# Reading an antibody interface on an AsnC family regulator

The target is an AsnC family transcriptional regulator from Pseudomonadota, possibly just one domain of the protein. The site combines a helical stretch with neighbouring strands and loops, and the binder is an antibody Fv.

Target: MIERTVALLSTQKLGLSMTVFVEVKLSGHGRRYLAEFEEAIIGHPEVLECYTMAGGMDFMLKVVAQDIASYERFLRDHLLQLPHVHEAHSNIAMSTVKRTTELPLD

Starting design: VH: EVQLVQSGAEVKKPGSSVKVSCKASGYTYQLEFDHWVRQAPGQGLEWIGEINADFDYTKYNQKFKDRATLTVDKSTSTAYMELSSLRSEDTAVYYCARSDLQRVILDFDVWGQGTLVTVSS VL: DIQMTQSPSSVSASVGDRVTITCKASQSVGTYLAWYQQKPGKSPKLLIYKAGILMSGVPSRFSDSGSGTDFTLTISSLQPEDFATYFCQQSKSSEYTFGGGTKVEIK

The predicted pose of the binder on its target:
């Protein structure tokens, strides 16, 4: 029943004070377009989470960065170099209100 | 829709300073960067620097780093570029412009109308 | 700094002509190349960014090609409103640099 055990680290104490949720739309919707993006995104340690989305955008990423300059560099050097990226939107997390891995159990 | 409106033309003497303003309508300081770019008469474009006031971030072109100062008054949504120790070759039209990391557009998609600064004795 | 060299410096052309402008970077900029249009007395207008992405409202007669160091802006059929000066810009480096411009004039 337990999949794995991990420690939760402080991003602020590690100097990763900036969290950004990035919506990504690809230039096409064929399975190859999605698979190539998915394969490429796995190799980026700045990307903590990546989900396929229903609706107008194709993916949601959770990205951590040291500061705005390092986030801009991530956009230039990494995000915009991923295959088939047509459009992206950044949504900065201003604060963490709640974050837990505890599941609601009966 | 963002619009950038700049202050009027200025005539300055060598050795003085100029401060150009750029007021944004509907401006919200998030992942938006204010840039300053100049264009000497009949010449190309030259980037001066960028600022994001929400993150206390400023970066200057090395050529201008000792003479240029970028600031933002968030209460009035107004960016400022100050250039000191003016010389005749600083005669140019000075533009404010914007890039928007929220839309992940790293180039300058909105521009002010320009401010002519003339430096002459 | 990454130097951007545009050619030609000017082009005389007629309405309907195909116009080609080149931009060369001193080192690779990947796809971080933008094109601007500037009409006399006006501020620049972003046409194309990330080497090939047209800004909203930009006519499809504008296109670009290239990557790395050599880039081309093409206007497939010149219209009266296209007589302007065109600049390339690299955004690979955070110290952005522009080409010297290409003036497209009425023949």
């Amino acid at each position: 029943m337990i999949e794995r055990t991990v420690a939760l680290l402080s991003t602020q104490k590690l100097g990763l004070s900036m969290t950004v949720f990035v919506e990504v739309k690809l230039s096409g919707h064929g399975r190859r377009y999605l698979a190539e993006f998915e394969e490429a995104i796995i190799g980026h340690p700045e990307v903590l989470e990546c989900y396929t989305m229903a609706g107008g955008m194709d993916f949601m990423l959770k990205v951590v960065a040291q500061d705005i300059a390092s986030y801009e560099r991530f956009l230039r050097d990494h995000l915009l170099q991923l295959p088939h990226v047509h459009e992206a939107h950044s949504n900065i997390a201003m604060s963490t209100v709640k974050r837990t891995t505890e599941l609601p159990l009966d | 829709e963002v619009q950038l409106v700049q202050s009027g033309a200025e005539v300055k003497k060598p050795g003085s300073s100029v401060k150009v303003s750029c007021k944004a309508s509907g401006y919200t300081y998030q992942l938006e960067f204010d840039h300053w770019v100049r264009q000497a008469p009949g010449q190309g474009l030259e980037w001066i620097g960028e600022i994001n006031a929400d993150f206390d971030y400023t970066k200057y072109n090395q050529k201008f780093k000792d003479r240029a100062t970028l600031t933002v008054d968030k209460s009035t949504s107004t960016a400022y570029m100050e250039l000191s120790s003016l010389r005749s070759e600083d005669t140019a039209v000075y533009y404010c412009a914007r890039s928007d990391l929220q839309r992940v557009i790293l180039d300058f998609d909105v521009w002010g109308q320009g401010t002519l600064v003339t430096v002459s004795s | 700094d990454i130097q951007m060299t545009q050619s030609p410096s000017s082009v005389s052309a007629s309405v309907g002509d195909r116009v080609t402008i080149t931009c060369k970077a001193s080192q690779s900029v990947g796809t971080y190349l933008a094109w601007y249009q500037q009409k006399p007395g006006k501020s620049p207008k972003l046409l194309i960014y990330k080497a090939g992405i047209l800004m909203s409202g930009v006519p499809s007669r504008f296109s670009d090609s290239g990557s790395g160091t050599d880039f081309t802006l093409t206007i497939s059929s010149l219209q009266p409103e296209d007589f302007a000066t065109y600049f390339c810009q690299q955004s690979k480096s955070s110290e952005y640099t522009f080409g010297g411009g290409t003036k497209v004039e009425i023949k």

Every structure and every effect on binding here is computed, not measured. Binder residues are labelled VH or VL, and numbering runs sequentially along each chain. Each round edits the incumbent, the best design so far.

## Round 1: VH L106N

Q: What verdict would you give VH L106N, in CDR-H3?

A: Strongly unfavourable; predicted binding falls sharply. The leucine rests against target R76 and L80. The asparagine variant cannot be placed reliably on the target, so its contacts are unknown, but a polar amide is probably a poor substitute on this patch. The starting design remains the incumbent.

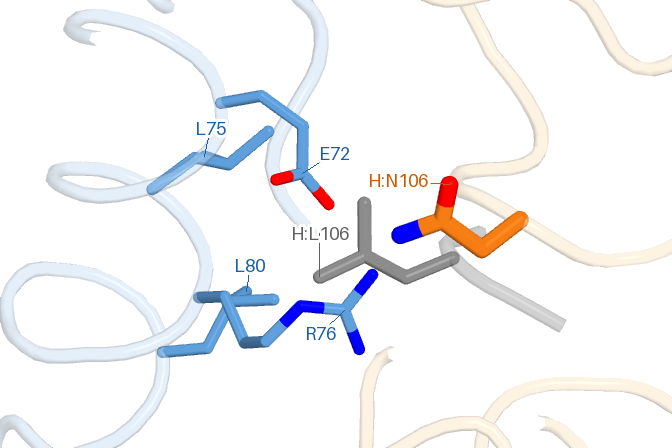
VH L106N, with the old side chain in gray, the new one in orange and target E72, L75, R76 and L80 in blue. Dashes in these pictures mark polar contacts in a single prediction; the text goes by what most predictions agree on, which may be fewer bonds.

## Round 2: VL K92R

Q: Consider VL K92R, in CDR-L3. Does it raise, lower or preserve binding?

A: It raises predicted binding. The lysine only grazes target R76, whereas arginine forms a salt bridge with target D77, plausibly thanks to its longer reach and broad charged tip. VL Y32 loses its hydrogen bond to target Q81, yet the variant becomes the incumbent.

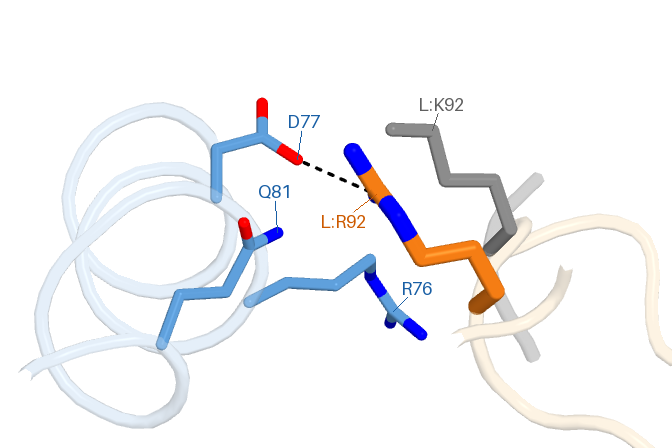
VL K92R beside target R76, D77 and Q81.

## Round 3: VH L106V

Q: Is binding diminished in the VH L106V variant?

A: Yes, modelled binding is diminished. Valine is hydrophobic but shorter, and it hardly reaches target R76 and L80. Elsewhere, VH Q30 parts from target M94 and VL I53 from target H86. Together with the asparagine result, this suggests that the position needs both length and nonpolar character. Leucine stays.

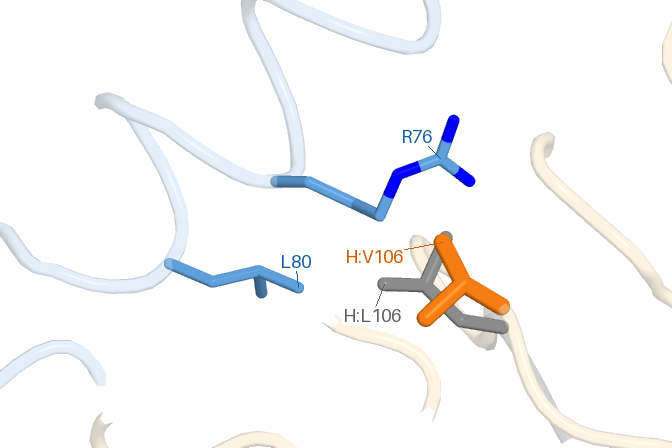
VH L106V with target R76 and L80.

## Round 4: VH V104D

Q: Suppose CDR-H3 carried VH V104D. Would this be a poorer binder?

A: Yes, it is predicted to be poorer. Valine touches target L75, L80, A88 and H89. Aspartate keeps only A88, hydrogen bonding to its backbone. New hydrogen bonds appear elsewhere, but those from VH L101 to target S90 and VL Y32 to target R76 disappear. A charge beside the target's leucines may be costly, and the edit is dropped.

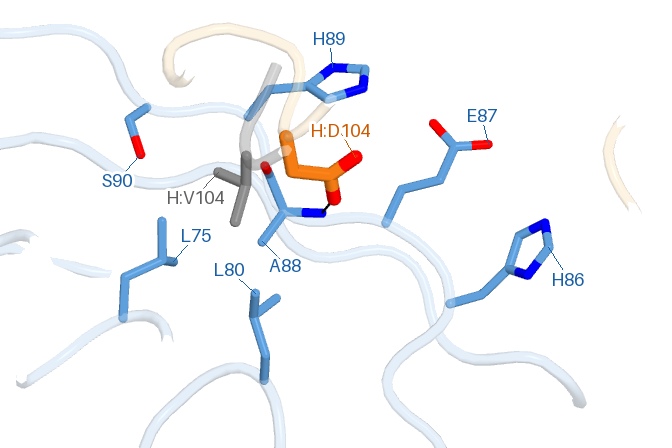
VH V104D near target L75, L80, A88 and H89.

## Round 5: VH Q30F

Q: How would you judge VH Q30F, in CDR-H1?

A: Neutral; computed binding is about flat. Glutamine and phenylalanine both lie against target M94, and the ring finds no further partner. The incumbent keeps glutamine.

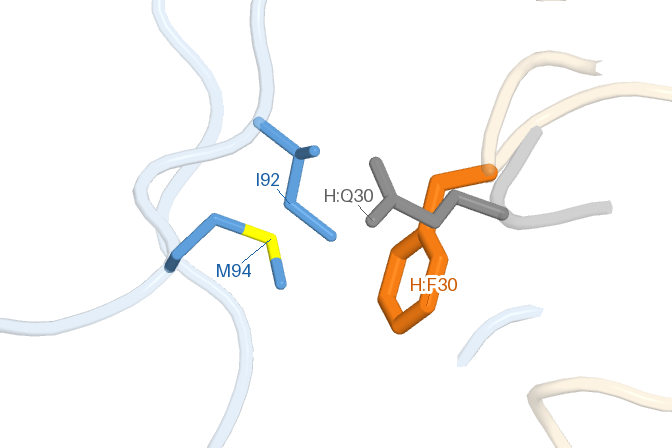
VH Q30F with target I92 and M94.

## Round 6: VH Q102L

Q: Consider VH Q102L, in CDR-H3. Does binding rise, fall or hold?

A: It is predicted to fall. Both residues make the same backbone-to-backbone hydrogen bond with target S90, so the contacts do not explain the decline. Glutamine stays.

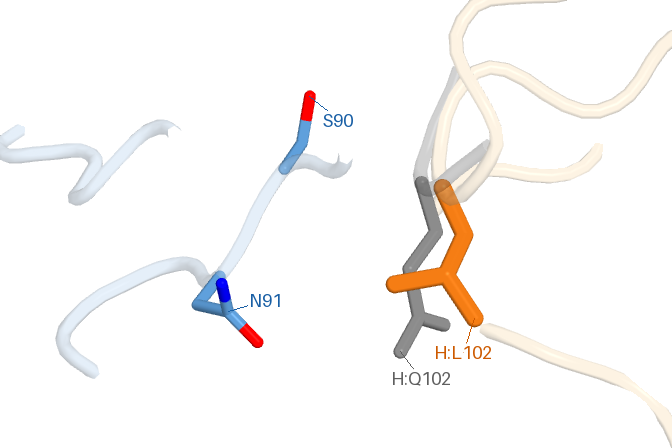
VH Q102L beside target S90 and N91.

## Round 7: VH V104G

Q: Is binding diminished with VH V104G?

A: No; predicted binding is enhanced. Glycine gives up valine's side-chain contacts and makes a backbone-to-backbone hydrogen bond with target A88, although VH L101 loses its bond to target S90. Having no side chain may let the loop settle against the target's strand. The new incumbent carries VL K92R + VH V104G.

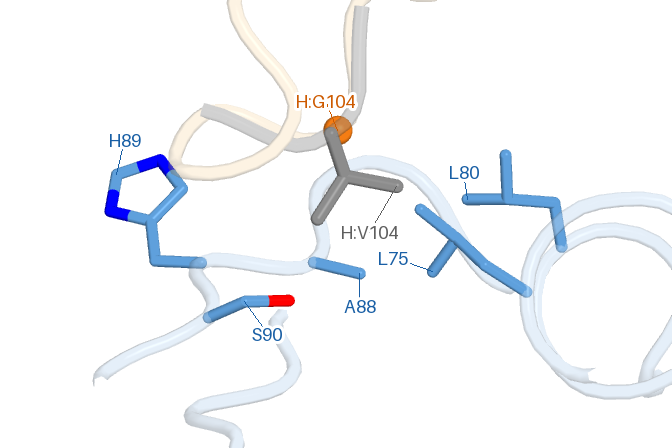
VH V104G among target L75, L80, A88, H89 and S90.

## Round 8: VH Q102L

Q: Suppose VH Q102L were added now, with glycine nearby. Would the binder be poorer?

A: Yes, poorer in the prediction. The backbone bond to target S90 persists, and leucine now also presses against target S90 and I92. VH R103 gains contact with target H89, while VH L31 loses contact with target S90. Leucine fares worse in both backgrounds, with no clear cause in the contacts, and is left out.

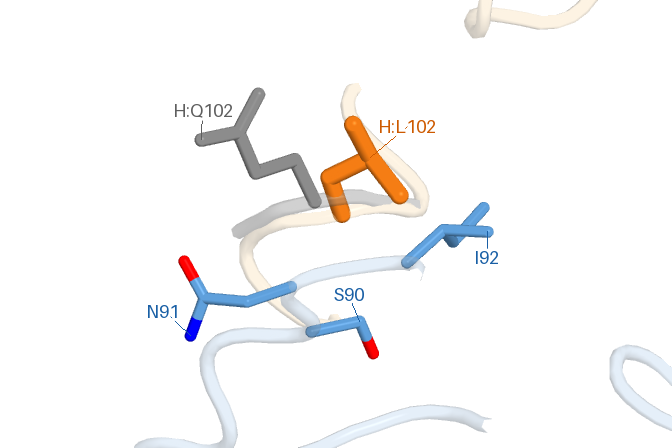
VH Q102L with target S90, N91 and I92.

## Round 9: VL Y32L

Q: What is your verdict on VL Y32L, in CDR-L1?

A: Favourable; modelled binding goes up. Tyrosine touches target R76, L80 and Q81 and hydrogen bonds to the R76 backbone. Leucine keeps only the packing against R76 and L80. Meanwhile, VL K50 gains a hydrogen bond to the backbone of target V85, and VL R92 nestles against target D77. The smaller side chain may let its neighbours fit better. The edit joins the incumbent.

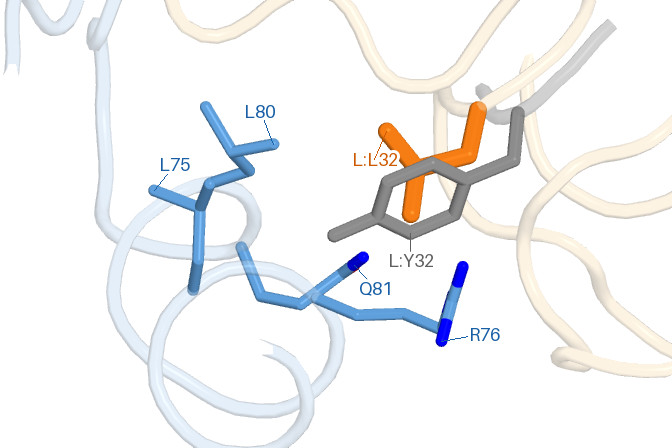
VL Y32L near target L75, R76, L80 and Q81.

## Round 10: VH F55L

Q: Take VH F55L, in CDR-H2. Does it raise, lower or preserve binding?

A: It lowers computed binding. Phenylalanine spans target M18, I68 and I92, while leucine misses M18. VH L101 also loses contact with target E72. The broad ring seems better suited to covering this hydrophobic patch, and it stays.

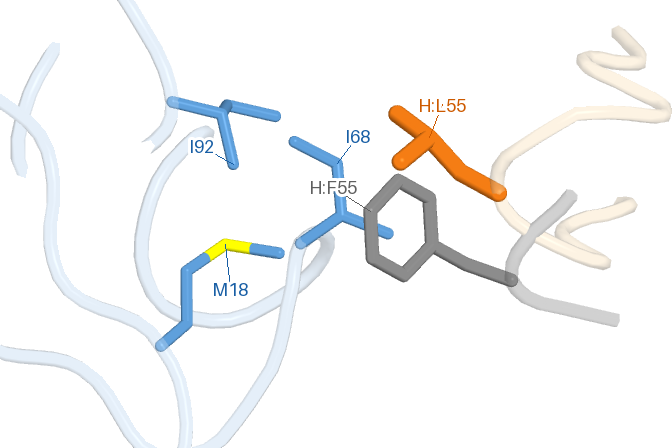
VH F55L with target M18, I68 and I92.

## Round 11: VH G104L

Q: Does the VH G104L variant have diminished binding?

A: Yes, according to the prediction. Leucine touches target L75, L80, A88, H89 and S90, but glycine's backbone bond to A88 is gone, and VH F55 parts from target M18. Since valine, aspartate and leucine all trail glycine, backbone pairing appears to matter more here than side-chain contact. Glycine stays.

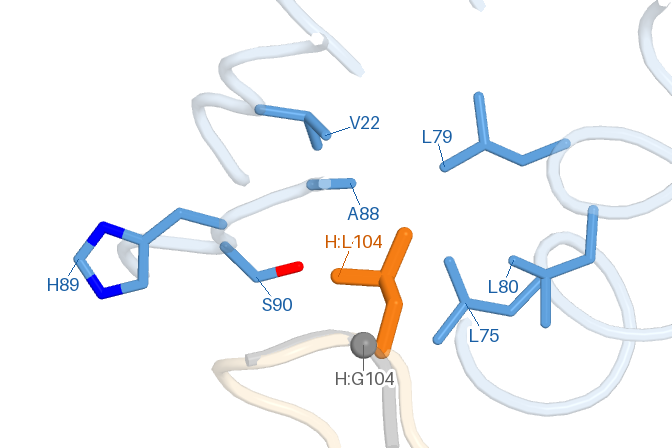
VH G104L among target L75, L80, A88, H89 and S90.

## Round 12: VL S91M

Q: Suppose CDR-L3 carried VL S91M. Would binding suffer?

A: Yes, a poorer binder is expected. The backbone hydrogen bond to target R76 survives, and VL Y96 gains packing against that arginine, but VL R92 sits less snugly against target D77. Methionine's bulk may disturb the loop, though the contacts do not settle it. Serine stays.

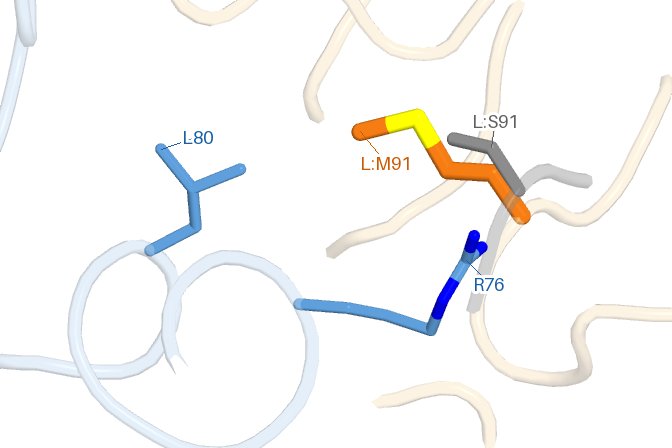
VL S91M beside target R76 and L80.

## Round 13: VH L101W

Q: What verdict would you give VH L101W, in CDR-H3?

A: Neutral; predicted binding is roughly level. In this incumbent, leucine touches target E72 and L75 and again has its backbone bond to target S90. Tryptophan exchanges these for contacts with target I68, Y71 and I92, apparently an even trade. The incumbent stands.

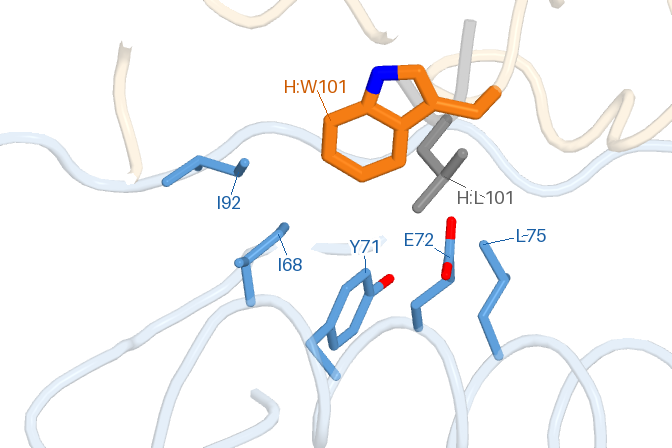
VH L101W with target I68, Y71, E72, L75 and I92.

## Round 14: VH R103K

Q: Consider VH R103K, in CDR-H3. Does it raise, lower or preserve binding?

A: It roughly preserves modelled binding. Both side chains are positive and only brush target A88 and H89, which may explain the tolerance. VL R92 loses its packing against target D77 at no evident cost. Arginine stays.

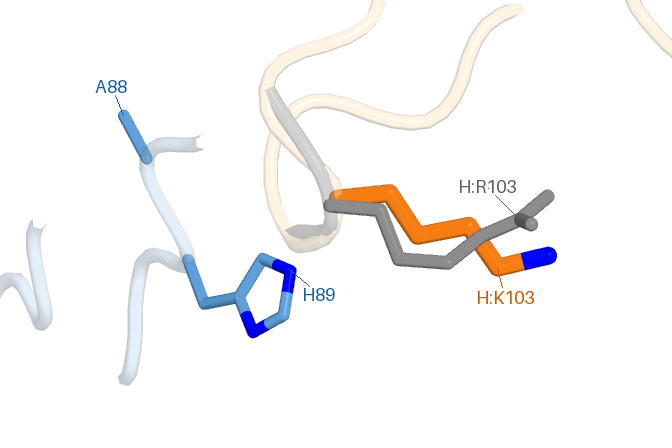
VH R103K beside target A88 and H89.

## Round 15: VL L32E

Q: Is binding diminished in the VL L32E variant?

A: Yes, computed binding is diminished. Leucine rests against target R76 and L80, whereas glutamate merely skims target L80 and Q81 and forms no salt bridge with R76. This spot seems to reward nonpolar contact over opposite charge. Leucine stays.

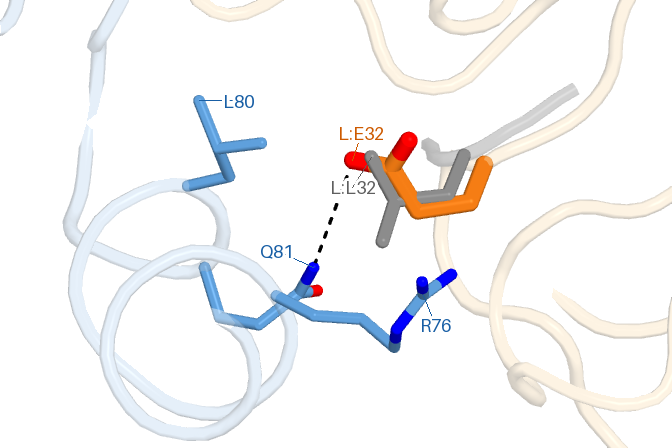
VL L32E with target R76, L80 and Q81.

## What this target wants

The best design carries VL K92R + VH V104G + VL Y32L. Its predicted binding is far better than the starting design's, and its interface is modelled with moderate confidence.

Final design: VH: EVQLVQSGAEVKKPGSSVKVSCKASGYTYQLEFDHWVRQAPGQGLEWIGEINADFDYTKYNQKFKDRATLTVDKSTSTAYMELSSLRSEDTAVYYCARSDLQRGILDFDVWGQGTLVTVSS VL: DIQMTQSPSSVSASVGDRVTITCKASQSVGTLLAWYQQKPGKSPKLLIYKAGILMSGVPSRFSDSGSGTDFTLTISSLQPEDFATYFCQQSRSSEYTFGGGTKVEIK

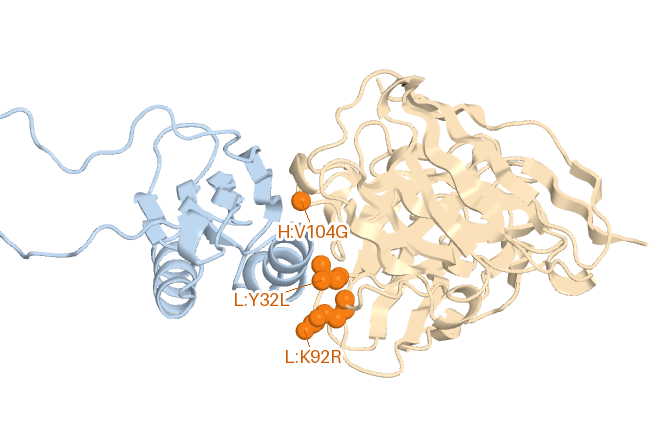
The final complex, with the target pale blue, the binder pale orange and side chains that differ from the start as orange spheres.

The predictions favour hydrophobic side chains of suitable size: leucines at VH 106 and VL 32 against target R76 and L80, and phenylalanine at VH 55 across target M18, I68 and I92. They also favour arginine at VL 92, paired with target D77.

Along the target's strand, they favour backbone hydrogen bonds from CDR-H3, with glycine at VH 104 facing target A88 and glutamine at VH 102 facing target S90. VH 30, 101 and 103 each tolerate the one substitution tried.

They argue against shorter or polar residues at VH 106, acidic residues at VH 104 or VL 32, methionine at VL 91, and leucine at VH 55, 102 or 104. Touching more of this target does not by itself improve predicted binding.